Student: The target is a toxin from Methylococcales: MPQYKFTGQAEGDLDAIVEYTLENWGQSQAAKYIDGLEALLENLTHAPSLGLNQDTVFKDLLSFPYAIHVVYYVETADGITVIRILHKRTDTKRHISVTQKMQ

The starting minibinder is: SRERKIQSVISALNLLKMLIREAREGLYGFLGFPPIASPEELEEDLRELERIIEEAIKKVEAMYEDVKA

Tutor: Every structure and outcome here is computed, and no binding has been measured.

Student: What does Glu41→Thr do? In the binder's second helix, Glu41 forms a salt bridge and a backbone hydrogen bond with target Arg89.

Tutor: The predicted effect is neutral, so the starting design remains the current lead. Threonine only grazes Arg89, while the binder's Met18 and Ile36 find new contacts that may offset the lost charge pair.

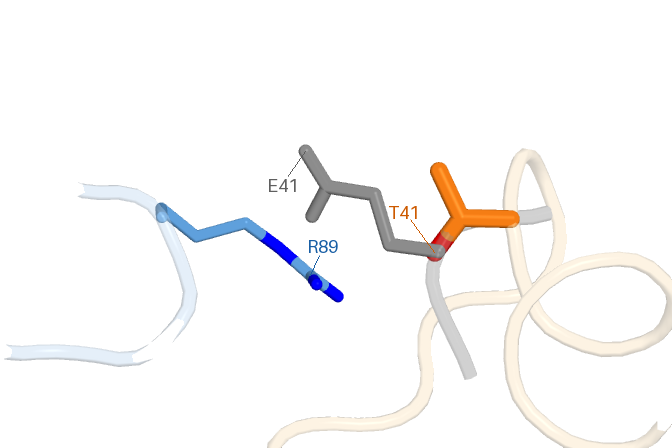
Glu41→Thr beside target Arg89, with the old side chain gray, the new one orange and target residues blue. Dashes in these pictures mark polar contacts in a single prediction; the description keeps to bonds found in a majority of the models.

Student: And Leu15→Trp? This first-helix leucine nestles against target Asn43, Leu44, Leu50 and Phe64.

Tutor: The predicted effect is strongly negative, and the binder can no longer be placed reliably. That largely hydrophobic pocket probably lacks room for tryptophan's double ring.

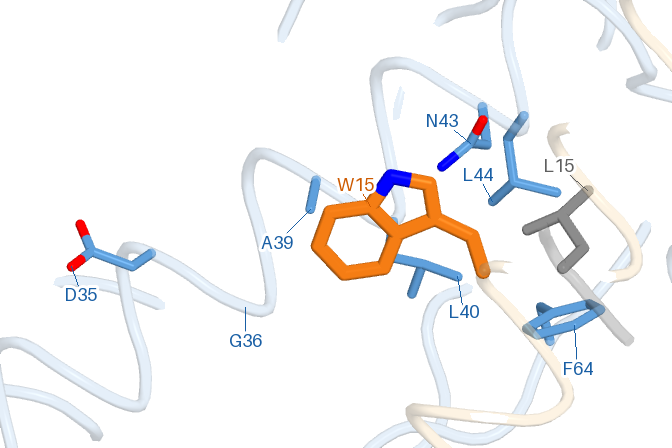
Leu15→Trp, overlaid on the earlier pose, near target Leu40, Asn43, Leu44 and Phe64.

Student: What about Gln7→His, Asp45→Glu and Lys59→Leu together? Gln7 rests on target His46, Asp45 pairs with target Arg89, and Lys59 hydrogen-bonds to the target backbone at Ser49 and Gly51.

Tutor: Their predicted effect is negative, with no dependable pose. Leucine cannot make lysine's side-chain hydrogen bonds, which may matter, but no single change can be blamed.

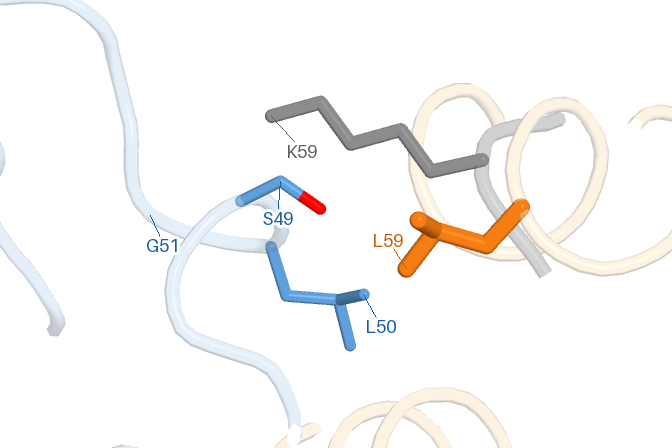
Lys59→Leu, overlaid on the earlier pose, beside target Ser49, Leu50 and Gly51.

Student: Val60, in the second helix, just brushes target Leu50. How does Val60→Phe fare?

Tutor: It has a negative predicted effect and leaves the binding position uncertain. An aromatic ring may be too bulky for this edge.

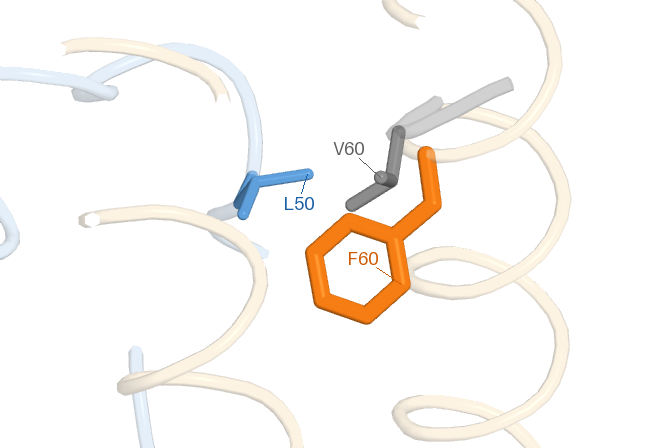
Val60→Phe near target Leu50.

Student: And Glu22→Met? This first-helix glutamate lies against target Tyr66, hydrogen-bonds to the backbone of Ala67 and forms a salt bridge with Lys88.

Tutor: The predicted effect is positive, making this the current lead. Methionine gives up both polar links and packs against target Pro65 and Tyr66. Those rings probably suit a flexible nonpolar chain better than a charge that is costly to strip of water.

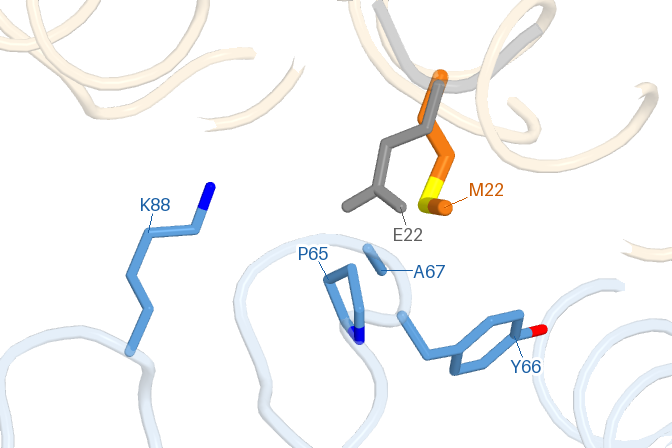
Glu22→Met among target Pro65, Tyr66, Ala67 and Lys88.

Student: What happens with Ala23→Glu and Lys58→Pro? Neither original residue keeps steady contact with the target.

Tutor: There is a large negative predicted effect, and no trustworthy pose emerges. Proline lacks the backbone hydrogen a helix needs, so it may distort the second helix, though the glutamate could also contribute.

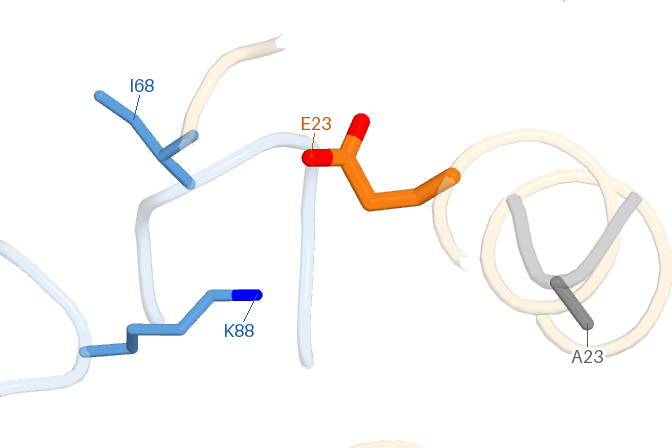
Ala23→Glu, overlaid on the earlier pose, near target Ile68 and Lys88.

Student: How about Phe30→Val with Asp45→Glu? In the current lead, the loop's Phe30 covers target Tyr66 and Ala67, and Asp45 pairs with target Lys88 and Arg89.

Tutor: The predicted effect is neutral, and neither is kept. Valine loses steady contact, and glutamate pairs only with Lys88. New hydrogen bonds from the backbone of binder Gly32 to target Trp25 and Gln29 may compensate.

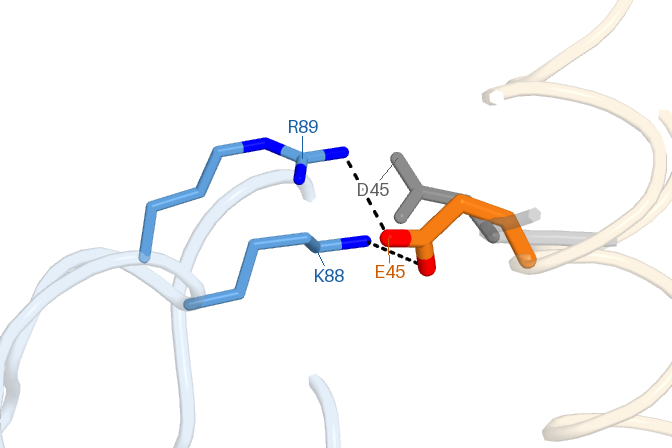
Asp45→Glu beside target Lys88 and Arg89.

Student: And Ala56→Leu, where the second helix sits against target Leu50?

Tutor: Here the predicted effect is sharply negative. Leucine still touches Leu50, but binder Ser8 loses its hydrogen bond to target His46, and binder Leu15 leaves target Leu40. The extra bulk probably wedges the binder out of position.

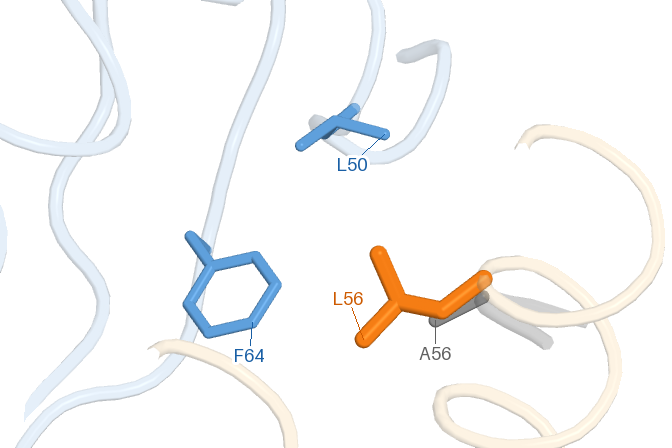
Ala56→Leu near target Leu50 and Phe64.

Student: What of Ala12→Val, Met22→Arg and Leu49→Trp? Ala12 meets target Leu50, Met22 lies on target Pro65 and Tyr66, and Leu49 skims Pro65.

Tutor: Together they have a negative predicted effect. Tryptophan packs against Pro65, but valine only grazes Leu50. Arginine bonds to the backbone of target Ala67 while bringing positive charge close to target Lys88. Repulsion is plausible, though these changes cannot be separated.

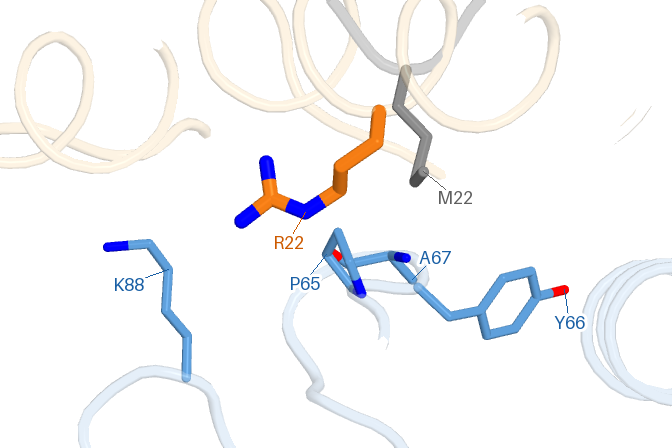
Met22→Arg among target Pro65, Tyr66, Ala67 and Lys88.

Student: And Gln7→Leu, Arg51→Val and Ile52→Met? Gln7 touches target His46, Arg51 brushes target Leu52, and Ile52 packs against target Leu52 and Pro65.

Tutor: The predicted effect comes out negative. Leucine keeps the His46 contact, valine makes no steady contact, and methionine additionally reaches target Phe64. Elsewhere, binder Leu15 and Lys59 each lose a contact, hinting at a shifted fit of unclear origin.

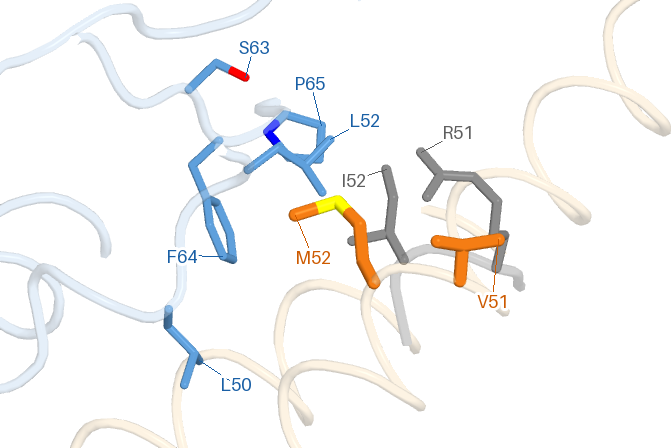
Ile52→Met and Arg51→Val near target Leu52, Phe64 and Pro65.

Student: What does Val60→Ile do to that faint contact with target Leu50?

Tutor: Its predicted effect is positive, and it joins Met22 in the current lead. Isoleucine still only brushes Leu50, so contacts don't explain the gain. One extra carbon may improve local packing where phenylalanine's ring is too much.

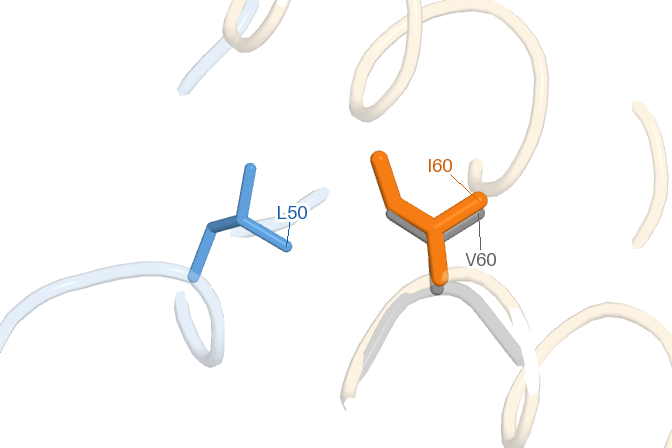
Val60→Ile near target Leu50.

Student: What about Phe30→Ile, Pro34→Tyr and Ala37→Arg in the loop? Phe30 rests on target Ala67, while Pro34 and Ala37 lightly touch target Trp25 and Arg89, respectively.

Tutor: The predicted effect is neutral, so the current lead stands. Isoleucine and tyrosine make no steady contact, and arginine sits near the like-charged target Lys88. These loop positions seem fairly tolerant.

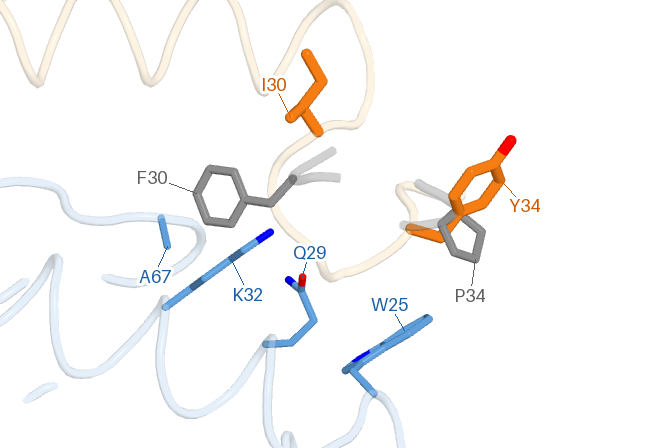
Pro34→Tyr and Phe30→Ile near target Trp25, Gln29, Lys32 and Ala67.

Student: And Ser8→Arg with Lys17→Asp in the first helix? Ser8 hydrogen-bonds to the backbone of target His46, and Lys17 has no steady target partner.

Tutor: The pair has a positive predicted effect, and both enter the current lead. Arginine trades the hydrogen bond for packing against target Ala47, while aspartate makes no steady contact. Either the packing or the redistributed charge might help.

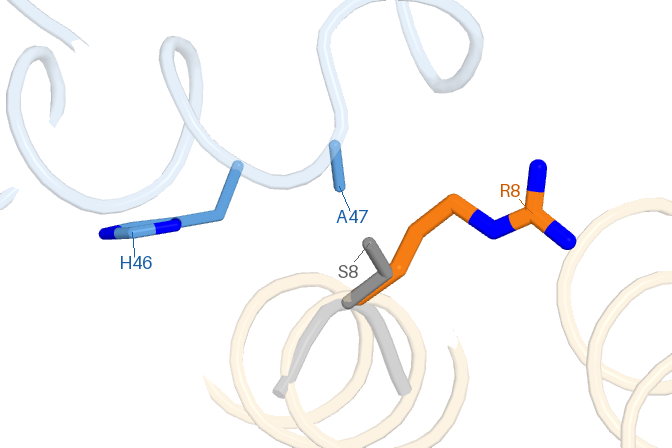
Ser8→Arg beside target His46 and Ala47.

Student: How does Ile36→Leu fare? This loop residue has no lasting target contact.

Tutor: It is neutral in predicted effect and is not kept. Leucine finds no partner either, as might be expected for such a similar side chain.

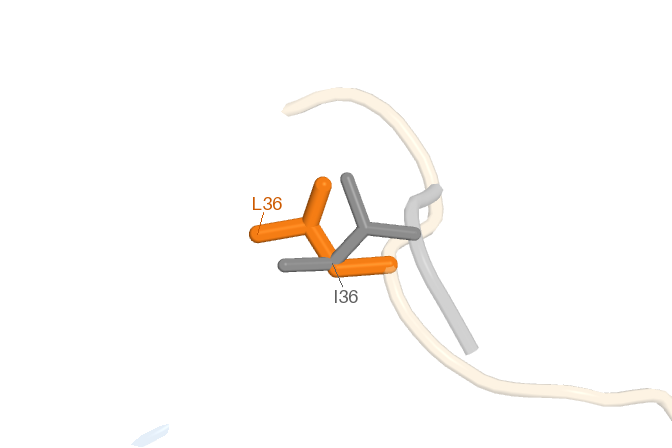
Ile36→Leu, with no target residue close enough to draw.

Student: And Gln7→Arg, against target His46?

Tutor: The predicted effect is again neutral, leaving Gln7 in place. Arginine also lies on His46, suggesting that either long side chain can supply this contact.

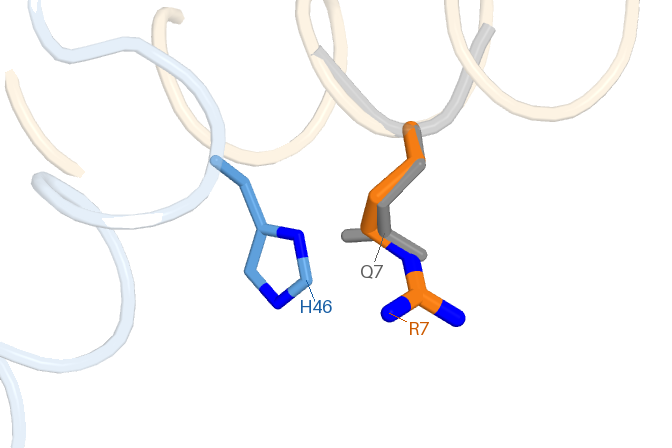
Gln7→Arg beside target His46.

Student: What about Val9→Phe, Phe30→Tyr and Leu42→Ala? Only Phe30 steadily touches the target, at Tyr66 and Ala67.

Tutor: The predicted effect is positive, and all three are kept. Tyrosine preserves those contacts, while the other two still have none. Binder Leu27 now packs against target Ala67 and Ile68, and binder Glu48 gains a salt bridge with target Lys88. The loop and second helix may settle better, but no single change earns the credit.

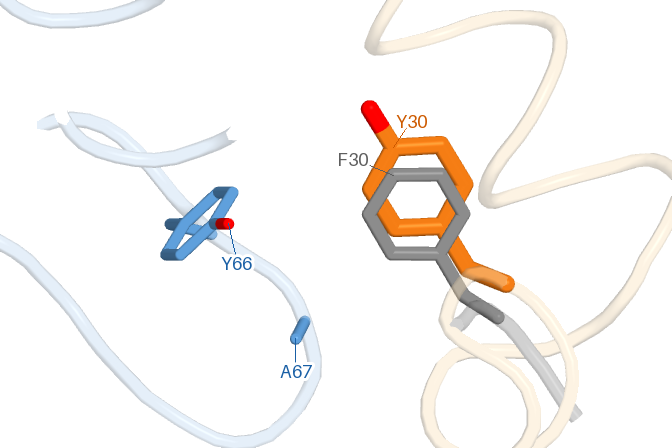
Phe30→Tyr beside target Tyr66 and Ala67.

Student: Which design is best overall?

Tutor: That one, carrying Ser8→Arg, Val9→Phe, Lys17→Asp, Glu22→Met, Phe30→Tyr, Leu42→Ala and Val60→Ile. It is predicted to be far better than the start, with a confidently modelled interface.

Its sequence is: SRERKIQRFISALNLLDMLIRMAREGLYGYLGFPPIASPEEAEEDLRELERIIEEAIKKIEAMYEDVKA

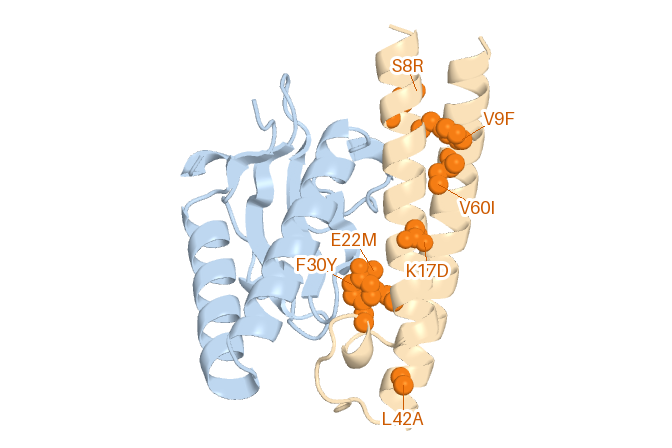
The final complex, with the target pale blue, the binder pale orange and side chains that differ from the start as orange spheres.

Student: So what does this target want from a binder?

Tutor: The predictions favor a closely fitted nonpolar center. Binder Leu15, Met18 and Leu19 cover the patch around target Leu40, Leu44 and Phe64, while Met22 and Ile52 meet target Pro65. Position 22 does better with methionine than glutamate. Near target Leu50, size matters: alanine suits position 56, and isoleucine suits 60.

Around that center, the favored design has polar anchors. Binder Ser11 and Asn14 hydrogen-bond to target Asn43, and binder Lys59 to the target backbone from Ser49 to Gly51. The binder's acidic Glu41, Asp45 and Glu48 face target Lys88 and Arg89, although Glu41 appears replaceable. Its loop adds nonpolar packing, with Leu31 and Phe33 on the target's aromatic residues, and tolerates variation at 30, 34, 36 and 37.

The predictions argue most clearly against oversized side chains: tryptophan at 15, leucine at 56 and phenylalanine at 60. Combined changes also suggest, less firmly, avoiding proline within the second helix, positive charge at 22 and the loss of lysine at 59.